# Reshaping a nanobody against a methyltransferase

The target is 5-methyltetrahydrofolate:corrinoid/iron-sulfur protein co-methyltransferase from Eubacteriales.

Target sequence, possibly a single domain: MEIIGELINTSRKLISEAVKKKDGQYIRNIAKLQQESGATYIDVNCGTFMQNEVETMEWLVDNVLQGCNLPLCIDSPNPLALDAGLGKSKNGRTMINSIK

Starting nanobody, numbered sequentially along the chain: QVQLQESGGGTVQPGGSLKLSCSAAPEIYARLRIMGWFRQAPGQEREFVAGILLRIGYAYYADSVKGRFTISRDNAMNAVYLQMNSVKAEDTAVYYCAALKKYTLNIKLEDVDYWGQGTQVTVSS

Predicted starting complex, target first:
Amino acid sequence: MEIIGELINTSRKLISEAVKKKDGQYIRNIAKLQQESGATYIDVNCGTFMQNEVETMEWLVDNVLQGCNLPLCIDSPNPLALDAGLGKSKNGRTMINSIK
Amino acid sequence: QVQLQESGGGTVQPGGSLKLSCSAAPEIYARLRIMGWFRQAPGQEREFVAGILLRIGYAYYADSVKGRFTISRDNAMNAVYLQMNSVKAEDTAVYYCAALKKYTLNIKLEDVDYWGQGTQVTVSS
């Protein structure tokens, strides 16, 4: 059974603030919490950062992978962010999710 | 020395098909994000035709070629291809392979890091 941890989404105020402050430790802690709580995938979504979505996705993926060893779901309607997120993922179990 | 190597140009009748190829040196290809094609007809500025994100294979096109041209890539061969179908007289141009180290879906000429030397496509009866 796959359980997707969806907390790393910049629509959430605390995540958005962590991105703005470059608070990687907060992101790593949230990734770890989701894994410990039974998530089998971590979803990463930064669509609210439209002007910096590529760079934000790369930063988020890098920090999430430092906080857990789960496969990721790179979640964006922006093909540039999808491509960039896959590029930062080290494992072959990362998947992408495009709403468009 | 050669960074991008194009092939496949030639003469084709209206309504016909032609396939262009462009390969990149392996050390360059590993750093690329996007490859694509521009074209330049006599007396005109070089214009975007098609682009592709190399990792995920997402393709995008100028409106004038949508539905007729298909860009594809083969990461094992470090190459991209432009399949030109249902060609028209206005497709006559020198076609240039373009390669970018950065992400954009709105490629400007100054965004291109490497250009091919160009290959002529002529659509004539």

Every structure and binding effect here is a computed best guess, not a measurement.

## The CDR2 and CDR3 loops

The first round makes the replacements Y58→F/Y103→F in the binder. Y58 rests on target P79, while Y103 lies against target V54, L80, D83 and A84, hydrogen bonding to D83 and the A84 backbone. How does the interaction change?

It is predicted to weaken sharply, so the starting design remains the incumbent, the best so far. No reliable pose emerges. Losing the bonding hydroxyl of Y103 is a plausible cause, though both tyrosines change together.

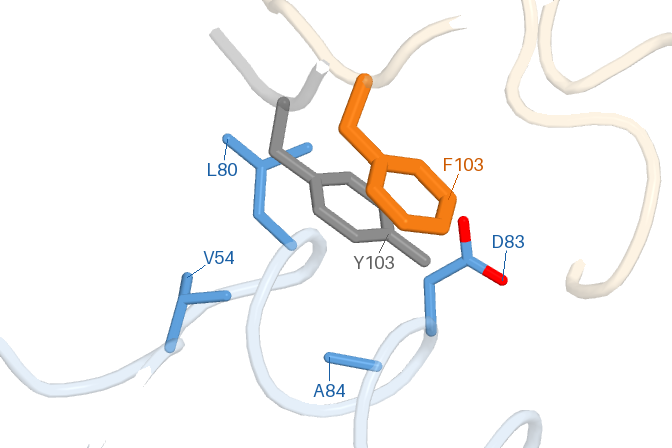
Y103→F beside target V54, L80, D83 and A84, with the old side chain gray, the new one orange and target residues blue. In every panel, a dashed line is a polar contact in that particular model; the text counts only contacts that most of the models share.

Next comes R55→G/T104→N. R55 touches target D83, L86 and G87, with hydrogen bonds and a salt bridge to D83, and T104 grazes target L80. Does binding go down?

No, predicted binding stays about level, and the incumbent stands. G55 keeps only its backbone hydrogen bond to D83, and N104 makes no lasting contact. Binder R33 gains a salt bridge to target E58, which may offset the losses.

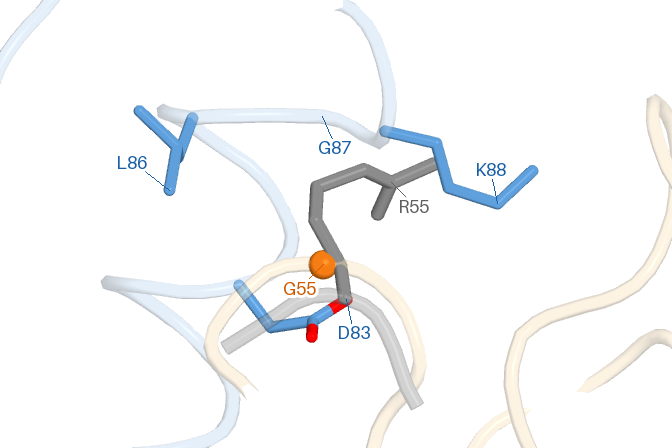
R55→G near target D83, L86, G87 and K88.

Binder I56 sits against target P79 and D83, bonding to D83 through its backbone, and binder L105 leans on target L80. How does binding shift, if at all, with I56→Y/L105→Y?

The prediction shifts steeply downward. The binder cannot be placed with confidence, perhaps because tyrosine is too bulky for one or both sites.

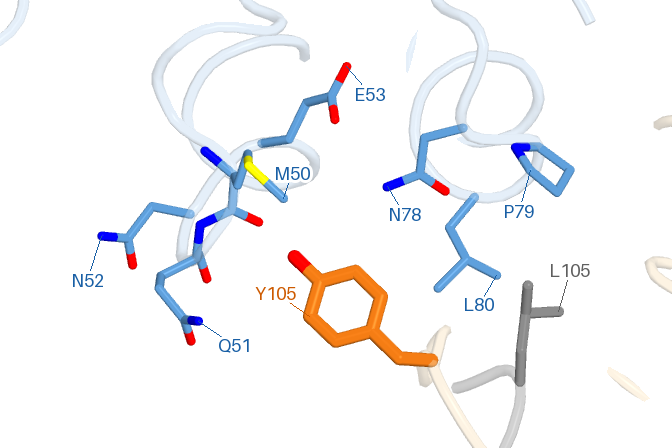
L105→Y, overlaid on the earlier pose, with nearby target residues including N78, P79 and L80.

## In and around CDR1

Neither I28 nor I34 of the binder keeps contact with the target. Is I28→T/I34→T worse at binding than the incumbent?

Yes, it is predicted to be far worse, with no dependable pose. The contacts do not explain this, though the isoleucines might support the nanobody's own shape.

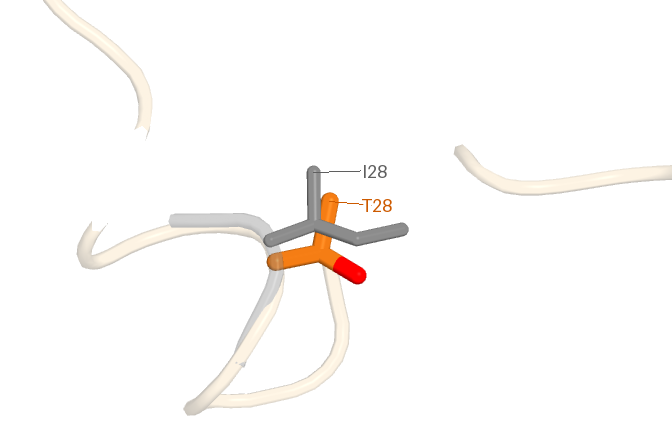
I28→T, overlaid on the earlier pose, with no target residue close enough to draw.

## Around the target's D83

R55→E/Y58→T changes the arginine paired with target D83 and the tyrosine on target P79. Is it likely to make the binder stickier?

No, it is expected to be much less sticky, and its placement is uncertain. Glutamate may repel D83, and threonine may be too short to cover P79.

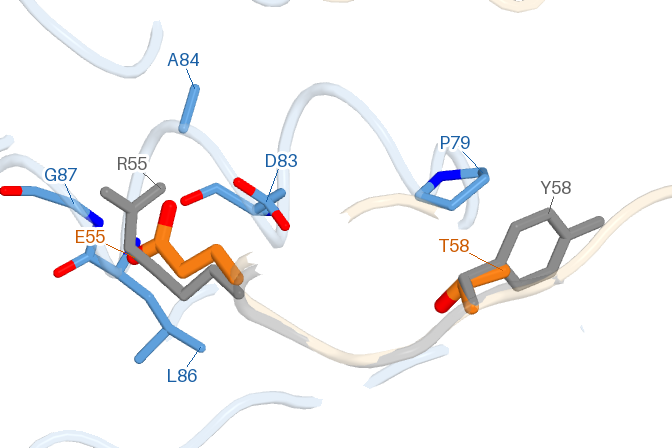
R55→E/Y58→T, overlaid on the earlier pose, near target P79, D83, A84, L86 and G87.

Binder L54 only brushes target D83, whereas binder Y103 spans target V54, L80, D83 and A84. What does L54→I/Y103→Q do to the interaction?

The modelled interaction is diminished. I54 has no regular contact, and Q103 touches L80 and D83 and bonds to the L80 backbone, leaving V54 and A84. Binder R33 gains a salt bridge to D83, but that aspartate loses its packing with binder L53 and its bonds to the backbones of binder R55 and I56. Either replacement could have unsettled CDR2.

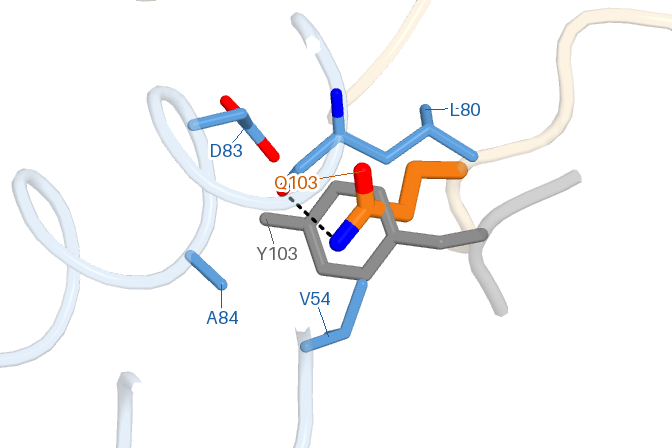
Y103→Q among target V54, L80, D83 and A84.

R55→N/Y103→F removes both the charge that pairs with target D83 and the hydroxyl beside target D83 and A84. Does binding fall?

Yes, computed binding falls a long way, and no convincing pose remains. Since a variant with glycine at 55 holds level, suspicion leans toward the lost hydroxyl.

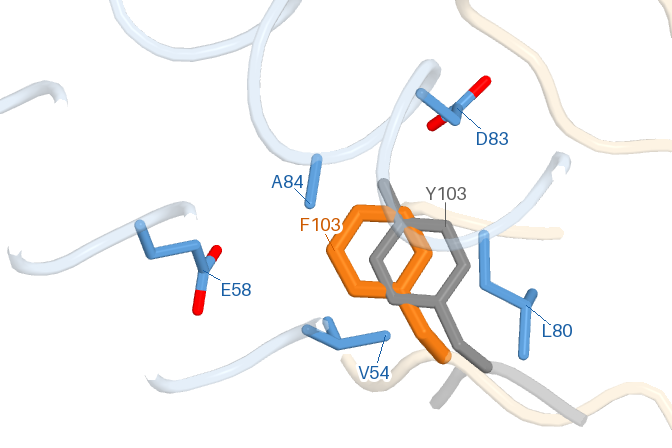
Y103→F with target V54, E58, L80, D83 and A84.

Y58→G/Y103→F takes away the ring on target P79 along with that same hydroxyl. Which way, if any, does binding move?

It moves far downward in the prediction, with no settled pose. Lost packing and lost hydrogen bonds could both contribute.

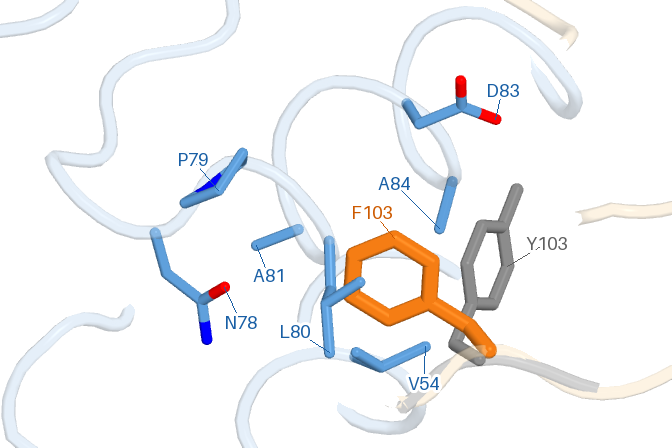
Y103→F, overlaid on the earlier pose, with target residues including V54, L80, D83 and A84.

## Along the target helix from P79 to G87

Binder R33 has no stable target contact in the incumbent, while binder I56 meets target P79 and D83. Does R33→K/I56→L bind less well?

No, it is predicted to bind better, and it becomes the incumbent. L56 keeps the old contacts, including the backbone bond to D83, and also reaches target L82 and L86. K33 skims target E58 and D83, and binder R55 loses its salt bridge. Leucine's wider hydrophobic contact is a likely benefit, although neither replacement is tested alone.

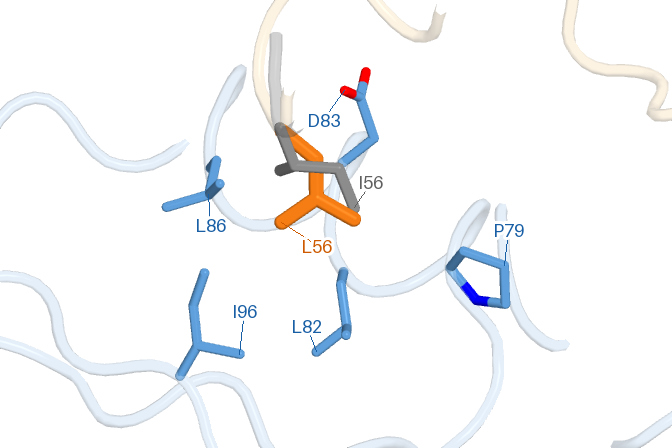
I56→L beside target P79, L82, D83, L86 and I96.

The new L56 nestles among target P79, L82, D83 and L86, and binder T104 just reaches target L80. Should L56→F/T104→D tighten the grip?

No, the expected grip is much looser, and the pose is unresolved. Phenylalanine may overfill the site, or aspartate may be unwelcome near a surface bearing target L80 and D83.

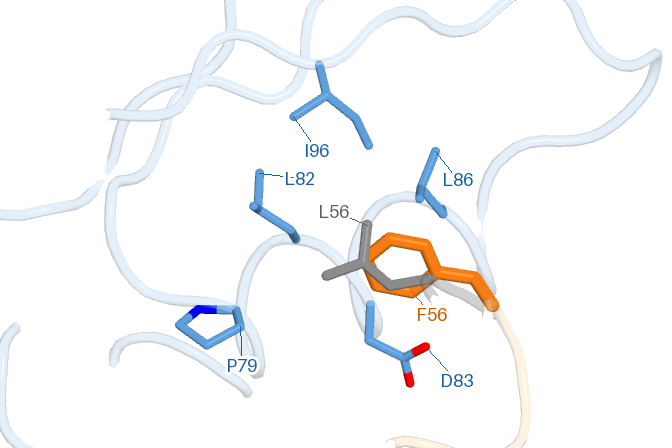
L56→F against target P79, L82, D83, L86 and I96.

L56→V/Y103→K shortens that leucine and replaces the tyrosine bonded to target D83 and A84. How is the interaction altered?

It is greatly reduced in the prediction, with no trustworthy placement. Valine probably cannot reach as far as leucine, and lysine, despite a charge that complements D83, lacks tyrosine's flat packing surface.

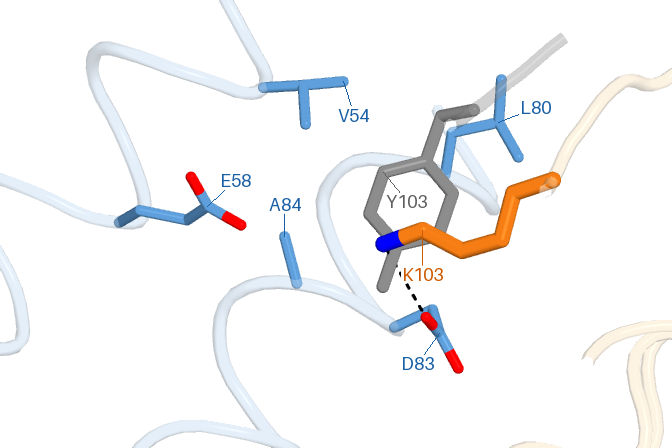
Y103→K near target V54, E58, L80, D83 and A84.

L54→I/L105→N changes a leucine that grazes target D83 and another that rests on target L80. Does binding drop?

Yes, modelled binding drops. I54 makes no sustained contact, and N105 only brushes target N78 and L80. Binder R55 regains its salt bridge and a bond to the D83 backbone, apparently too little to compensate. Poorer hydrophobic cover of L80 may be responsible, though I54 also appears in an earlier setback.

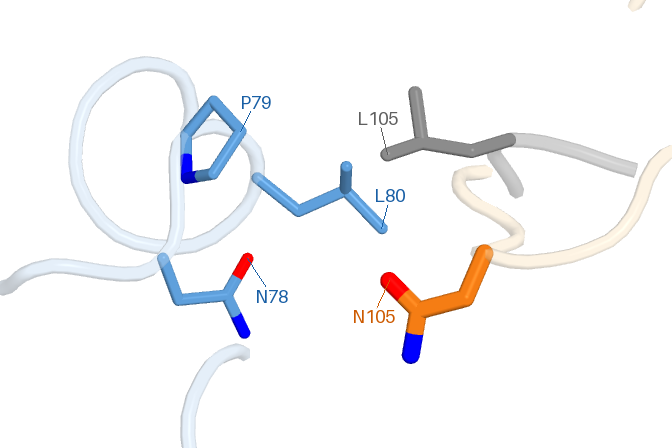
L105→N beside target N78, P79 and L80.

Binder Y58 covers target P79, and binder T104 sits at the edge of target L80. What shift, if any, comes with Y58→G/T104→Y?

Predicted binding shifts far downward, leaving no clear pose. Glycine may uncover P79 and loosen CDR2, while the new tyrosine may crowd CDR3.

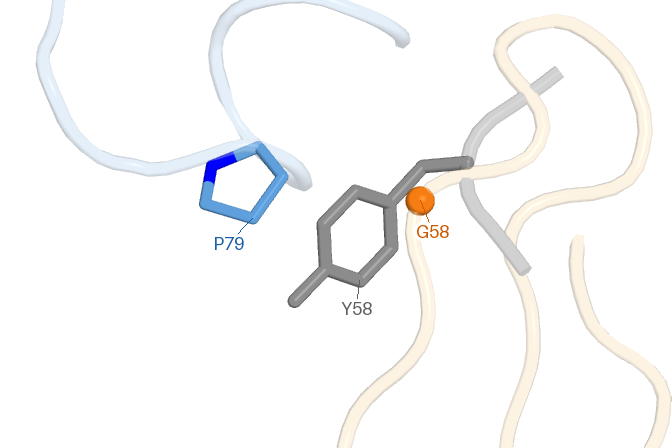
Y58→G next to target P79.

Binder L53 lies across target P79, L80 and D83, sharing P79 with binder Y58. Is L53→V/Y58→F weaker than the incumbent?

Yes, it is computed to be weaker. F58 still meets P79, but V53 retains only D83. Binder R55 trades its own backbone's bond to D83 for a salt bridge and a bond to that residue's backbone. Valine's shorter reach seems the simplest explanation.

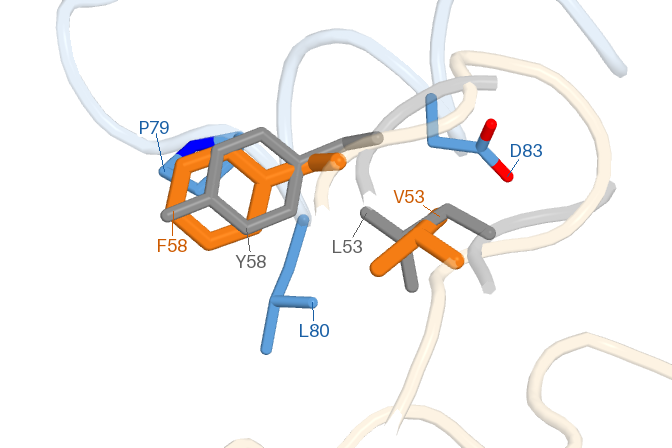
L53→V/Y58→F with target P79, L80 and D83.

In the incumbent, R55 touches target D83, L86 and G87, and Y103 bonds to target D83 and A84. Is R55→S/Y103→F likely to stick better?

No, it is predicted to stick far less well, and no firm pose is found. Every variant so far with F103 fares this way, whatever its partner replacement, which points to the hydroxyl without isolating it.

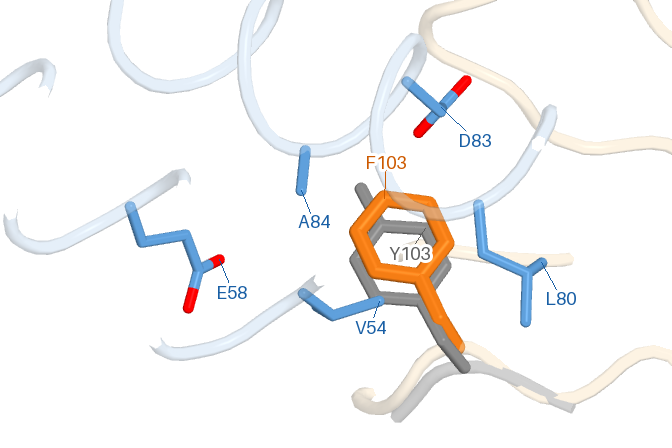
Y103→F, overlaid on the earlier pose, near target V54, E58, L80, D83 and A84.

L53→Y/Y103→N changes binder residues that both press against target L80 and D83. What happens to the interaction?

The computed interaction is much diminished, with no credible pose to inspect. Tyrosine may be too large at 53, and asparagine too small to span the site at 103.

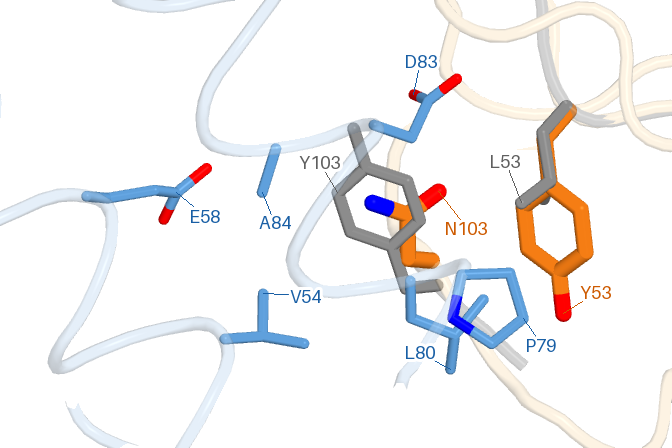
L53→Y/Y103→N, overlaid on the earlier pose, among target V54, E58, P79, L80, D83 and A84.

## The tip of CDR2

Binder R55 contacts target D83, L86 and G87, while binder K102 has no consistent target partner. Does binding decline with R55→H/K102→G?

No, predicted binding rises instead, and both replacements join the incumbent. H55 keeps the backbone bond to D83 and touches D83 and G87, but no longer L86. G102 makes no steady contact either. The contacts do not explain the gain, though histidine may fit more compactly or glycine may let CDR3 relax.

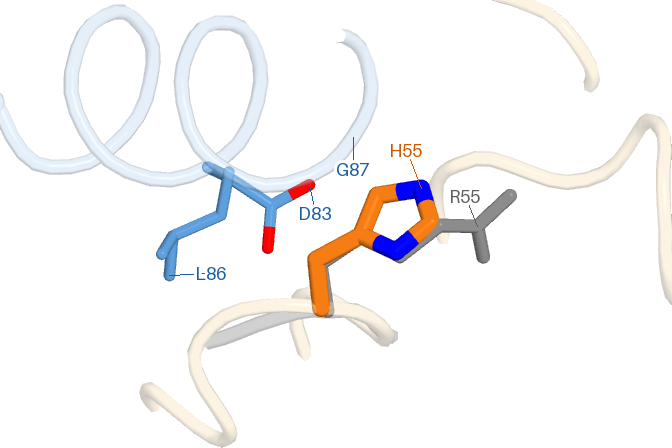
R55→H beside target D83, L86 and G87.

Binder G57 lightly touches target D83, and its neighbour Y58 sits on target P79. Where does G57→R/Y58→W move binding?

It moves downward in the prediction. R57 finds no lasting partner, and W58 still touches only P79. The extra bulk adds no new partners, and the turn may need glycine's flexibility.

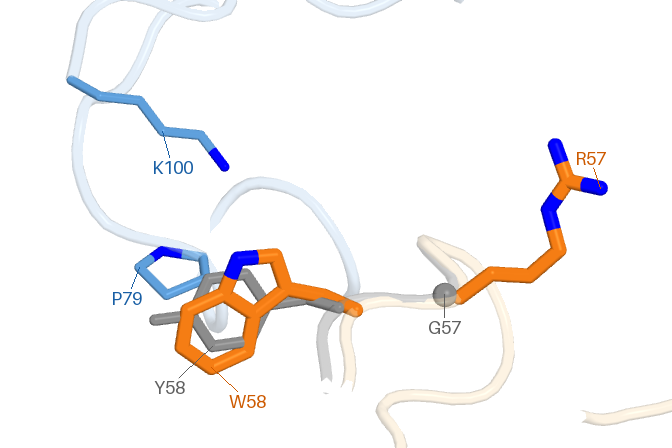
G57→R/Y58→W near target P79 and K100.

R31→S/H55→R changes a binder arginine with no regular target contact and restores arginine where histidine meets target D83 and G87. Is it a poorer binder than the incumbent?

Yes, it is predicted to be poorer. S31 makes no stable contact. R55 forms a salt bridge with D83, bonds to its backbone and touches target L86 and G87, but the bond from the binder's own backbone disappears. That bond may matter more than the charge pair, although S31 could also contribute.

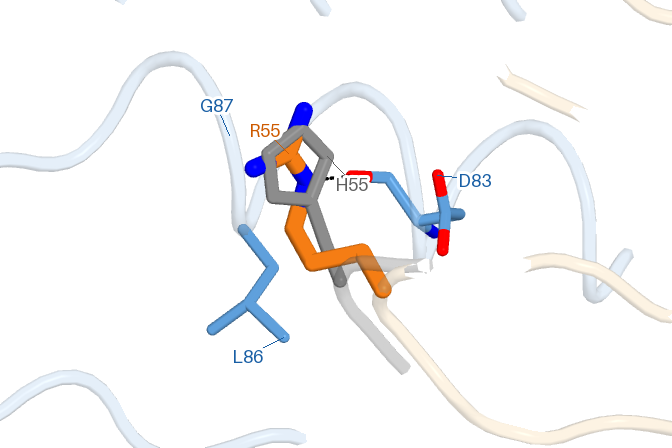
H55→R with target D83, L86 and G87.

## What this target wants

The best design carries R33→K/R55→H/I56→L/K102→G. It is predicted to bind far better than the starting nanobody, with moderate confidence in the modelled interface.

Its sequence: QVQLQESGGGTVQPGGSLKLSCSAAPEIYARLKIMGWFRQAPGQEREFVAGILLHLGYAYYADSVKGRFTISRDNAMNAVYLQMNSVKAEDTAVYYCAALKGYTLNIKLEDVDYWGQGTQVTVSS

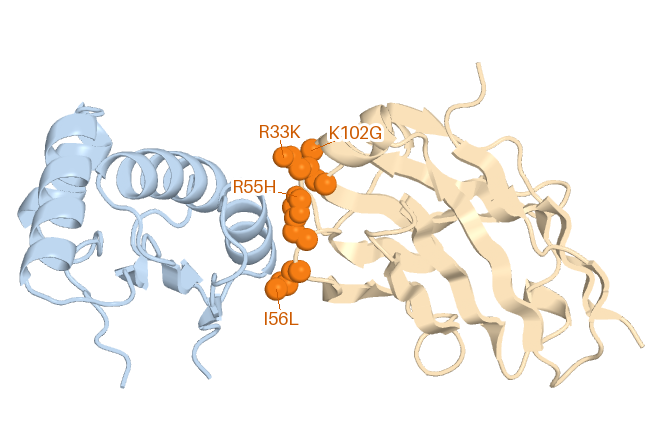
The whole final complex, with the target pale blue, the binder pale orange and side chains that differ from the start as orange spheres.

The predictions favor a binder that hydrogen bonds to target D83 and covers the hydrophobic helix surface around it. In CDR3, that means tyrosine at 103, with its ring for packing and its hydroxyl for bonding, and leucine at 105 against target L80. In CDR2, they favor leucine at 53 across target P79 and L80, leucine at 56 reaching target L82 and L86, and tyrosine at 58 on P79. The backbones of binder positions 55 and 56 hold D83, and the best design has histidine at 55 with no salt bridge there.

Because replacements come in pairs, individual blame remains an inference. Still, the predictions disfavor variants that replace binder Y103, put aromatic rings or valine at 53 or 56, make 105 polar, strip the ring from 58, or add acidic side chains at 55 or 104. They also suggest caution with binder I28, I34, L54 and G57, which may matter despite little or no target contact.